The target is an ATPase with chaperone activity from Burkholderiales.

Target sequence: MSDENQILIPESFLDLHRDRSRTRLRTPVAQVRERYELCEDLSQQLVAQAQHIHFDLGVSEDEVLARIEQGLAQPESGFSADEARWVTRRLAELLMWD

Starting nanobody, numbered sequentially along its chain: EVQLVESGGGLVQPGRSLTLSCAASGFIDRRSSMGWYRQAPGKQRELVAAIAYNIKDYADSVKGRFTISRDNAKNSIYLQMNSLRPEDTALYYCARLEPSSRKPYTVWGQGTQVTVSS

Predicted structure:
């Protein structure tokens, strides 16, 4: 039986905070966890936006995701480009659009 | 429970502008998806604009003319409507867009009438 722990930070998110060395985070773990929880929560909250843009405006799944990534990557959003990409990939998983 | 109250509708001539406001009575997270829908007589309600965080999307019929915005300090969203046309005449609803694993749904305001008439 898989014992995957939901409080564990996924490798895909940890990779945003690693250097080329395989073993070391460049960011304190507590801060990485804080960013992960914010990004995961945002991904889940964006499900409604993505669903309604796709169904109510007739925008393709890929274009919805591209628009969301572009919006999050804007400087005023408070998210890095790496975080914006991570959030949109996670959002695609939640929507089963991947 | 969140209640949504729209205001700012009215009768205007074609080519003029209006700003619609929507005040929420409860907490609205800046990441929550909010939108404006409209319903013209004899037509189905249609999504006009949506905003979540800083991500904005519009129906093709209003792109370049309408702008959605959010003021989190005032717990409000707005719809700036420029270059109004008679076909923009409708009852405009503020909405909170809710996710669902089965069927997405919408929490509605009561609506504000916009009439564009020459």
């Amino acid at each position: 039986m898989s014992d995957e722990n939901q409080i564990l930070i996924p490798e895909s998110f940890l990779d945003l905070h690693r250097d080329r060395s395989r073993t070391r985070l460049r960011t304190p773990v507590a801060q990485v966890r804080e960013r992960y929880e914010l990004c995961e929560d945002l991904s889940q909250q964006l499900v409604a936006q993505a669903q309604h843009i796709h169904f109510d405006l007739g925008v393709s799944e890929d274009e919805v995701l591209a628009r969301i990534e572009q919006g999050l990557a804007q400087p005023e959003s408070g998210f890095s480009a790496d975080e914006a990409r991570w959030v949109t990939r996670r959002l695609a998983e939640l929507l089963m659009w991947d | 429970e969140v209640q949504l109250v729209e205001s700012g509708g009215g009768l205007v001539q074609p080519g003029r502008s209006l700003t619609l406001s929507c005040a929420a009575s409860g907490f609205i997270d800046r990441r929550s998806s909010m939108g404006w829908y409209r319903q013209a007589p004899g037509k189905q309600r249609e999504l006009v604009a949506a905003i979540a965080y800083n991500i904005k999307d519009y129906a093709d019929s209003v792109k370049g003319r309408f702008t959605i915005s959010r003021d989190n300090a005032k717990n409000s969203i707005y719809l700036q409507m420029n270059s109004l046309r008679p076909e923009d005449t409708a009852l405009y609803y503020c909405a909170r867009l809710e996710p669902s694993s089965r069927k997405p749904y919408t929490v509605w305001g009561q609506g504000t009438q916009v009439t564009v008439s020459s």

Every structure here, and every gain, loss or tie in binding, is computed rather than measured.

What is your best estimate: does editing the binder with I51→S + A52→Q + P99→Y strengthen, weaken or preserve binding? It weakens it greatly, by this prediction, so we keep the starting design. The binder's Q52 adds contacts with target Q45 and L46, and Y99 reaches target Q51. But binder S33 and I55 each lose a contact with target Q49, and Y53 leaves target F79. The larger side chains may win their contacts by displacing others.

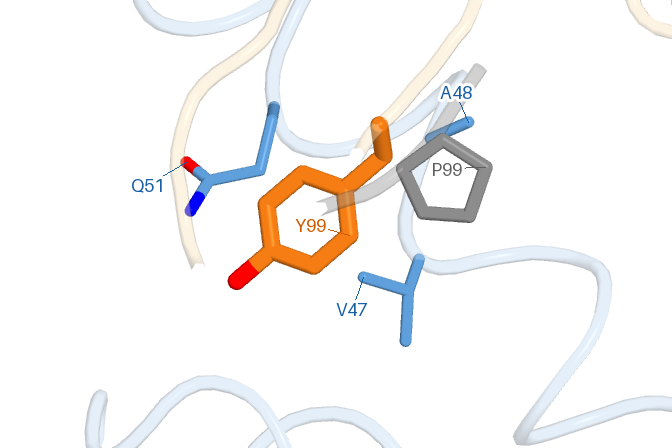
P99→Y, with the old side chain gray, the new one orange, and target V47, A48 and Q51 blue. Only one of the repeated predictions is pictured each time, with dashes for its possible hydrogen bonds; the text follows the consensus of the predictions, so the two can differ.

Will the target be bound less tightly after S33→L + A50→V + I55→M? Yes, far less tightly, in the prediction. Beforehand, binder S33 hydrogen-bonds to target Q49, and I55 rests against target I68, G71 and L72. Leucine cannot make serine's side-chain bond, which may matter, but the variant has no reliable pose to inspect.

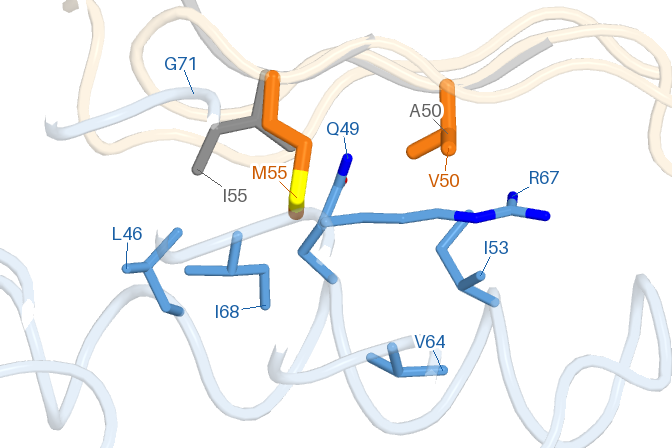
I55→M and A50→V, laid onto the earlier pose near target Q49, I53, I68 and G71.

Consider S33→Y + A50→T + D57→L. Does it raise, lower or preserve binding? It lowers predicted binding sharply. The edits put a large ring beside target Q49 and remove the charge that pairs binder D57 with target R67. Either could be costly, though the new binding position is too uncertain to say.

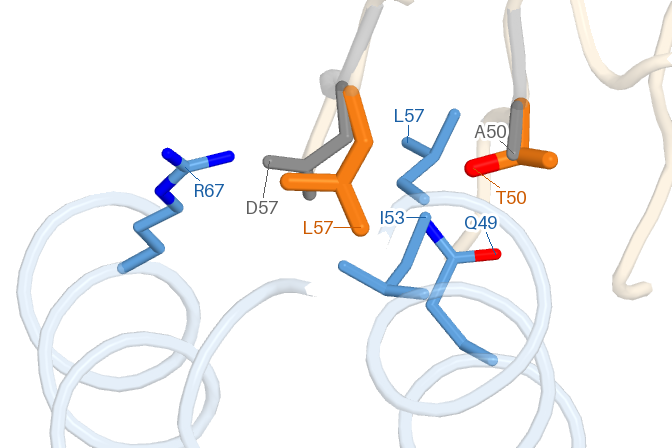
D57→L and A50→T, overlaid on the earlier pose with target Q49, I53, L57 and R67.

Is it true, as my colleague thinks, that R31→N + S33→N binds more poorly than the best design so far? Yes, it is predicted to bind much more poorly. Binder R31's salt bridge to target D41 becomes a hydrogen bond, while N33 bonds to the backbone of target Q45 in place of Q49. Keeping a side chain polar does not ensure that it keeps its partner.

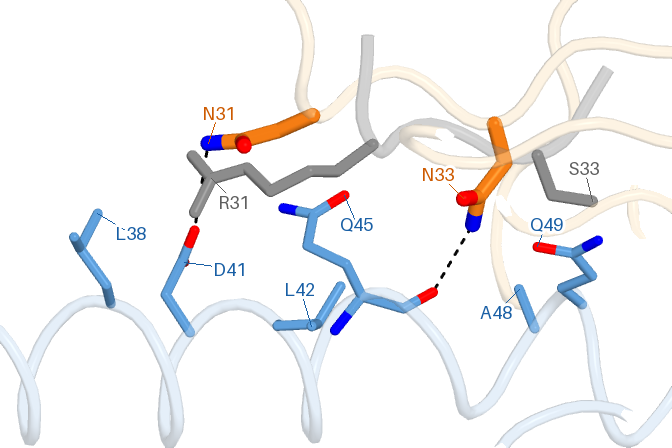
R31→N and S33→N beside target D41, Q45 and Q49.

True or false: with Y58→W + L97→N + P104→E, the binder no longer holds the target as well? True, and the computed loss is large. Binder L97 and P104 both lie against target H52, so making them polar plausibly removes the ring's nonpolar support. With no trustworthy pose for the variant, that remains an inference.

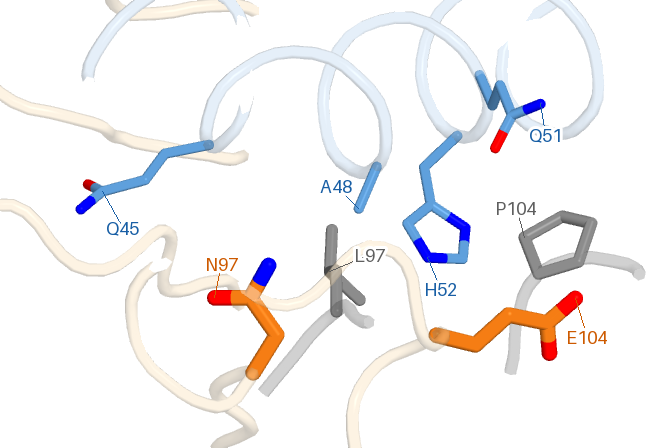
P104→E and L97→N near target A48, Q51 and H52.

Would you expect A50→S + L97→F to strengthen, weaken or preserve binding? It weakens it severely, by this estimate. Binder A50 only grazes target Q49 and I53, while L97 leans on target H52. Phenylalanine keeps the hydrophobic character but changes the shape. The variant cannot be placed reliably, so contacts do not settle the cause.

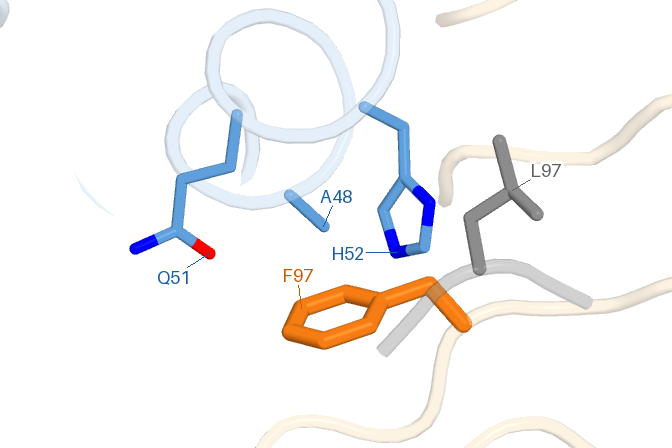
L97→F, superimposed on the earlier pose beside target A48, Q51 and H52.

Will the grip be looser after Y53→F + N54→S + L97→A? Yes, it is predicted to loosen, though less than in the earlier rounds. Binder F53 keeps target F79 and adds L42, L72 and S77. However, S54 lacks the old hydrogen bond to the backbone of target G71, and A97 hardly reaches target H52. These losses may outweigh the added packing.

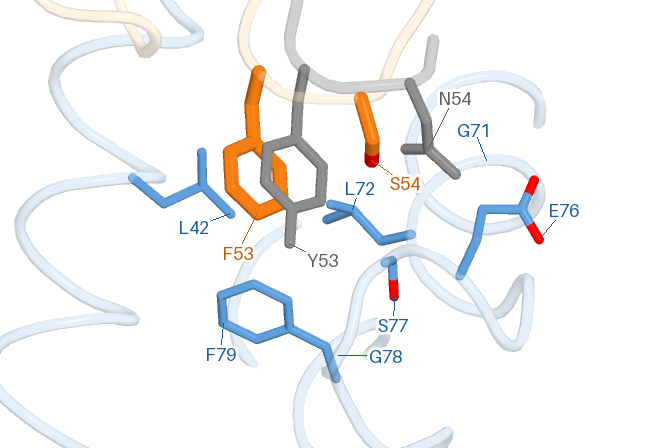
Y53→F and N54→S among target L42, G71, L72, S77 and F79.

Take S33→R + I51→T. Does binding rise, fall or hold? The computed binding falls steeply. Binder I51 has only a glancing contact with target Q49, whereas S33 bonds to it. A long arginine may not fit where serine does, but no dependable pose emerges to confirm this.

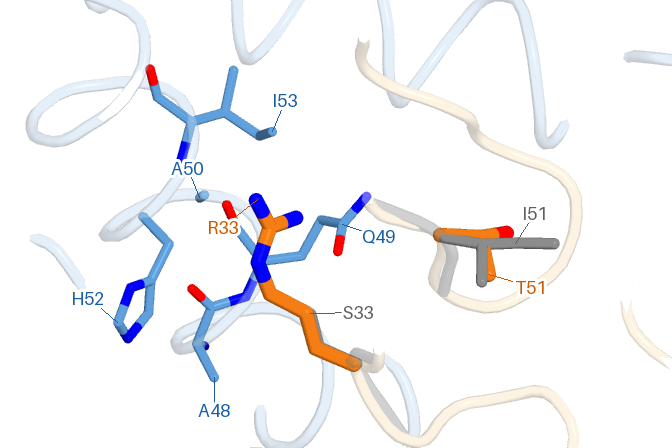
S33→R and I51→T, laid onto the earlier pose near target A48, Q49 and H52.

My colleague suspects that S32→F + S33→R binds worse than the best design so far. Do you agree? The prediction does, by a wide margin. Two small binder serines facing target Q45 and Q49 become bulky, and the pose is again unresolved. Suspicion grows around position 33, although it has not been edited alone.

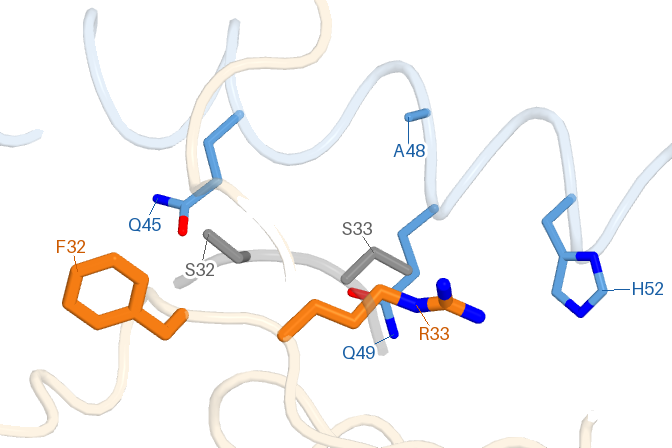
S33→R and S32→F beside target Q45, A48, Q49 and H52.

True or false: I55→S + D57→M + P104→Y costs the binder affinity? True, predicted affinity drops a long way. The edits remove the hydrophobic side chain against target I68 and L72, take away the charge opposite target R67, and replace the proline at target Q51 and H52. Without a credible new pose, we cannot divide the blame.

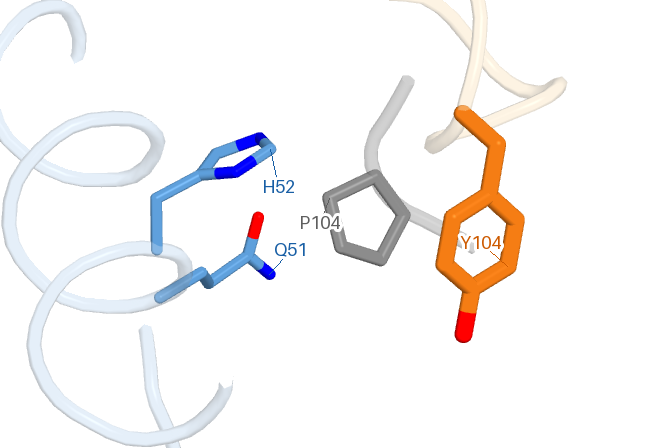
P104→Y, overlaid on the earlier pose with target Q51 and H52.

What would you estimate for N54→S + P99→S + Y105→S: stronger, weaker or unchanged binding? About unchanged, by this estimate, so the starting nanobody remains the best design so far. The binder loses its hydrogen bond to target G71, but S99 gains one to target Q51, and the backbone of S105 gains one to target H52. Gains in the CDR3 loop may offset the loss in CDR2.

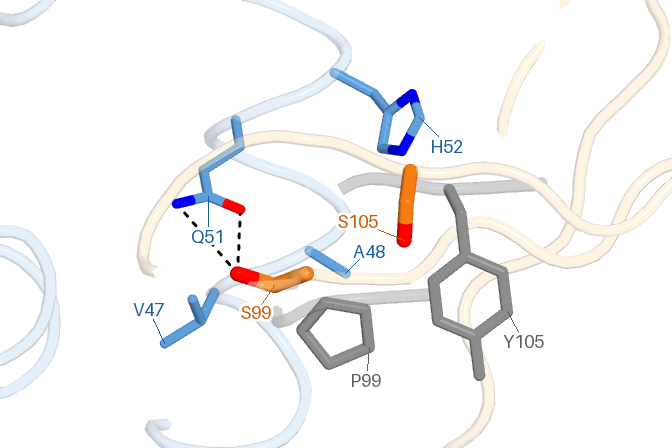
P99→S and Y105→S near target V47, A48, Q51 and H52.

Will the target be held less tightly after P99→F + S100→A? Yes, less tightly, as modelled. Binder F99 covers target V47, A48 and Q51, but position 100 loses its backbone hydrogen bond to Q51, and S33 loses its bond to target Q49. As with tyrosine in the first round, a ring at 99 accompanies disturbed contacts elsewhere, suggesting that bulk here shifts the fit.

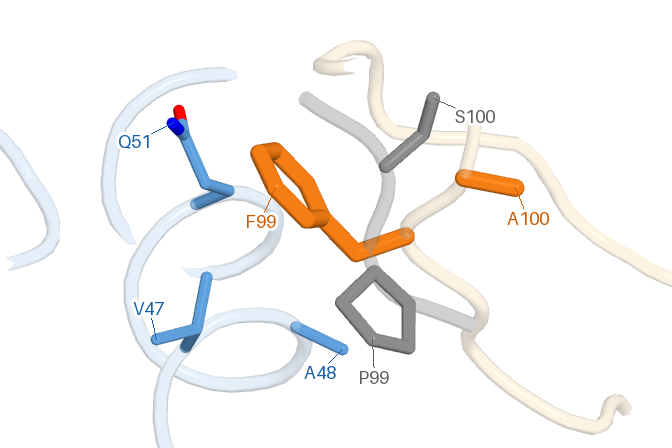
P99→F and S100→A beside target V47, A48 and Q51.

Consider S32→N + P99→S. Does it raise, lower or preserve binding? It raises predicted binding, and both edits are carried forward in the new best design so far. Binder N32 hydrogen-bonds to target Q45, which serine only brushed. S99 gives up target V47, stays against A48 and bonds to Q51.

The backbones of binder E98 and Y105 also now bond to target H52, and that of R102 to target Q51, although I55 loses its backbone bond to target Q49. Removing rigid proline may let CDR3 settle along the helix. Yet P99→S also appeared in a tied round, so we cannot credit it alone.

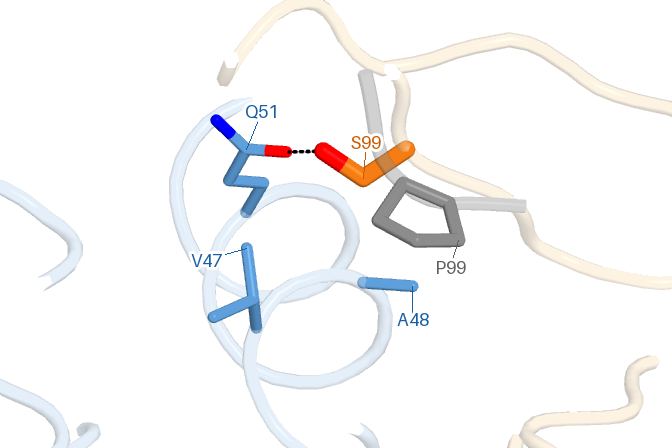
P99→S beside target V47, A48 and Q51.

Is my colleague justified in thinking that D29→V + R102→G + T106→Y binds more poorly than this new design? No, it is predicted to bind more strongly, and these edits join the best design so far. Where threonine scarcely met target H52, binder Y106 packs against it and hydrogen-bonds to target D56, a pairing well suited to a ring tipped with a hydroxyl.

Binder G102 gives up arginine's contact with target M96 but retains the backbone bond to Q51, and V29, like the aspartate before it, makes no lasting contact. Elsewhere, binder R31 loses its packing and its salt bridge to target D41, while R30 gains a backbone bond to target Q45, and Y37 and Y53 add packing on target D56 and L42, respectively. Y106 is a plausible contributor, but this round does not isolate it.

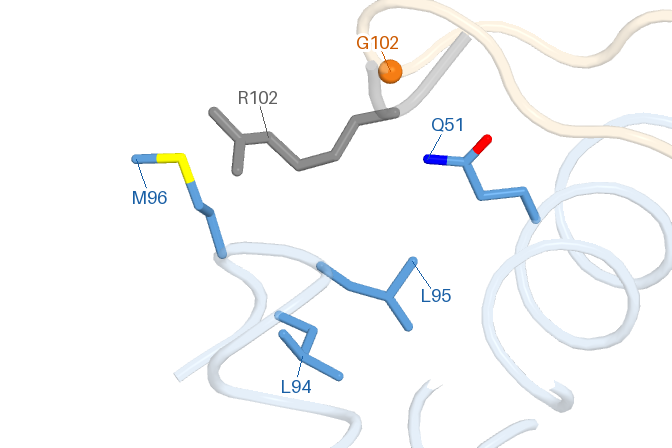
R102→G near target Q51, L94, L95 and M96.

True or false: with S33→T + D57→L + K103→H, binding falls short of the best design so far? True, far short, as computed. Binder L57 touches target R67 but cannot form the salt bridge. T33 bonds to the backbone of target Q45 instead of Q49, and CDR2 loses contacts with target G71 and L72. Binder position 103 stays peripheral, making the other edits the likelier causes.

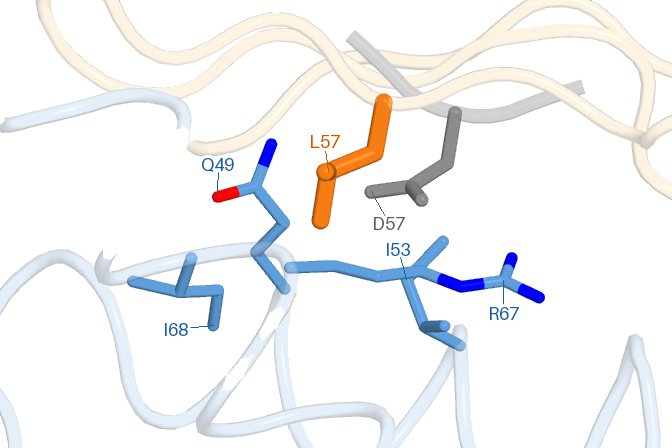
D57→L among target Q49, I53, R67 and I68.

Do you estimate that I51→T + Y58→W + Y106→R strengthens, weakens or preserves binding? It weakens it greatly, in this prediction. Binder R106 still lies against target H52 and now forms a salt bridge with D56, while T51 and W58 remain marginal to the interface. The contacts do not explain the loss; perhaps the CDR2 edits alter the loop's own shape.

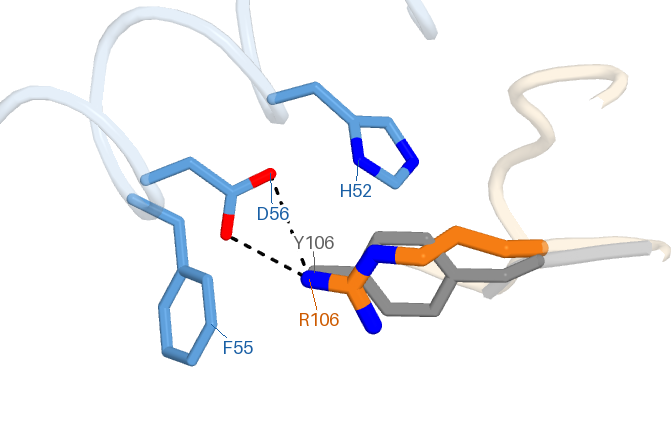
Y106→R beside target H52, F55 and D56.

Will binding be less tight after Y53→K + D57→G? Yes, it is predicted to be much less tight. Binder Y53 had nestled among target L42, L72, S77 and F79. Lysine keeps only L42 of these, turning toward target Q45 and a salt bridge with D41. Meanwhile, G57 loses the bridge to target R67, and the hydrogen bonds from binder S33 and N54 disappear. The new charge pair apparently cannot repay all this.

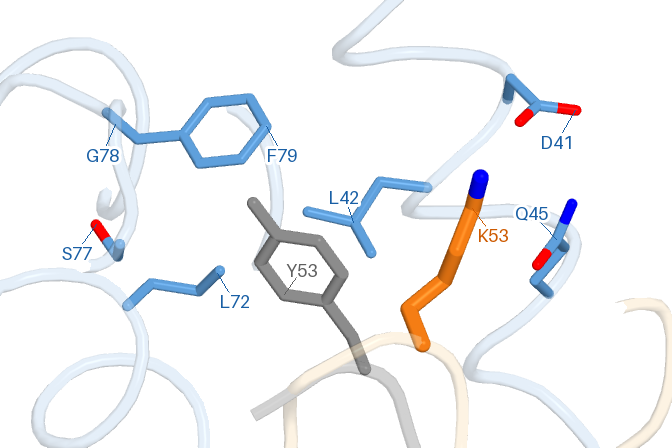
Y53→K among target D41, L42, Q45, L72 and F79.

Now take N54→Y + G102→T. Does it raise, lower or preserve binding? It lowers modelled binding a great deal. Binder Y54 still touches target S77 but loses the bond to G71. Target Q51 loses its bonds to binder positions 99 and 102, gaining one to the backbone of S100. Threonine may resist a loop shape that both glycine and arginine allow.

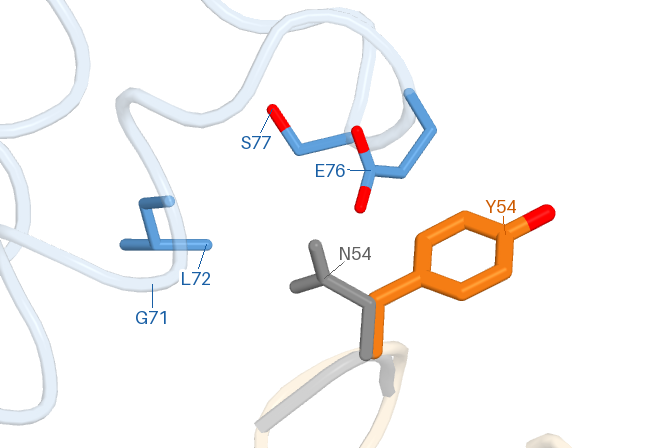
N54→Y near target G71, L72, E76 and S77.

My colleague expects S33→N + D57→S + K103→S to bind more poorly than the best design so far. What is your opinion? The prediction agrees, and the drop is large. Binder N33 again bonds to the backbone of target Q45 rather than Q49, S57 keeps target I53 but loses R67, and S103 has no stable partner. CDR2 also loses contacts with target G71 and L72, echoing the round with T33 and L57.

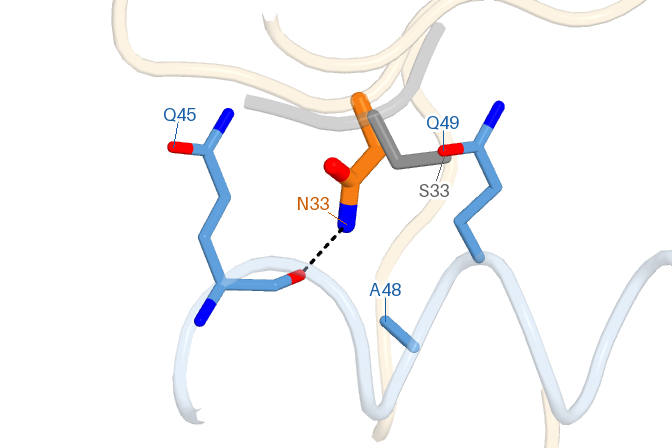
S33→N beside target Q45, A48 and Q49.

The best design overall carries D29→V + S32→N + P99→S + R102→G + T106→Y. It has a confidently modelled interface and is predicted to bind far better than the start.

Final sequence: EVQLVESGGGLVQPGRSLTLSCAASGFIVRRNSMGWYRQAPGKQRELVAAIAYNIKDYADSVKGRFTISRDNAKNSIYLQMNSLRPEDTALYYCARLESSSGKPYYVWGQGTQVTVSS

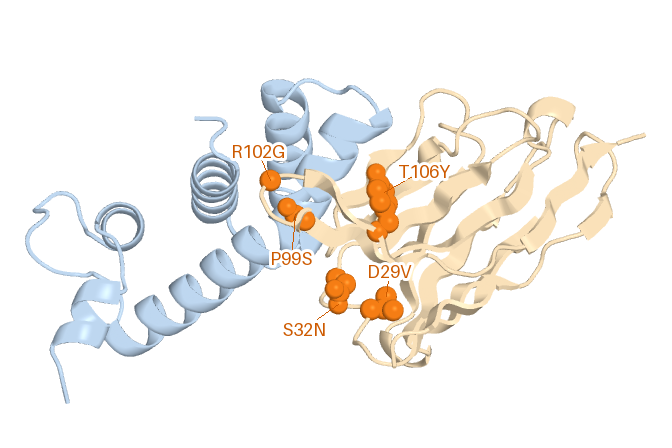
The final complex, with the target pale blue, the binder pale orange, and side chains that differ from the start as orange spheres.

So what does this target want from a binder? The predictions favor hydrogen bonds along its helix from Q45 to D56. That means a small serine at binder 33 for target Q49, another at 99 for target Q51, and a CDR3 backbone free to approach Q51 and H52. Asparagine at binder 32 and glycine at 102 each accompany a gain. Around target H52 and D56, the favored binder supplies tyrosines at 37 and 106, with nonpolar support from L47, L97 and P104.

In CDR2, the predictions favor an aromatic at 53 and a hydrophobic isoleucine at 55 for the patch around target L72, asparagine at 54 for the backbone of target G71, and aspartate at 57 for target R67.

They disfavor enlarging binder S33, removing the charge at 57, putting a ring at 99, or replacing L97, although each lesson comes from combined edits. Above all, they favor adding contacts while preserving those at target Q49 and R67, since extra packing or a new salt bridge often comes with weaker predicted binding.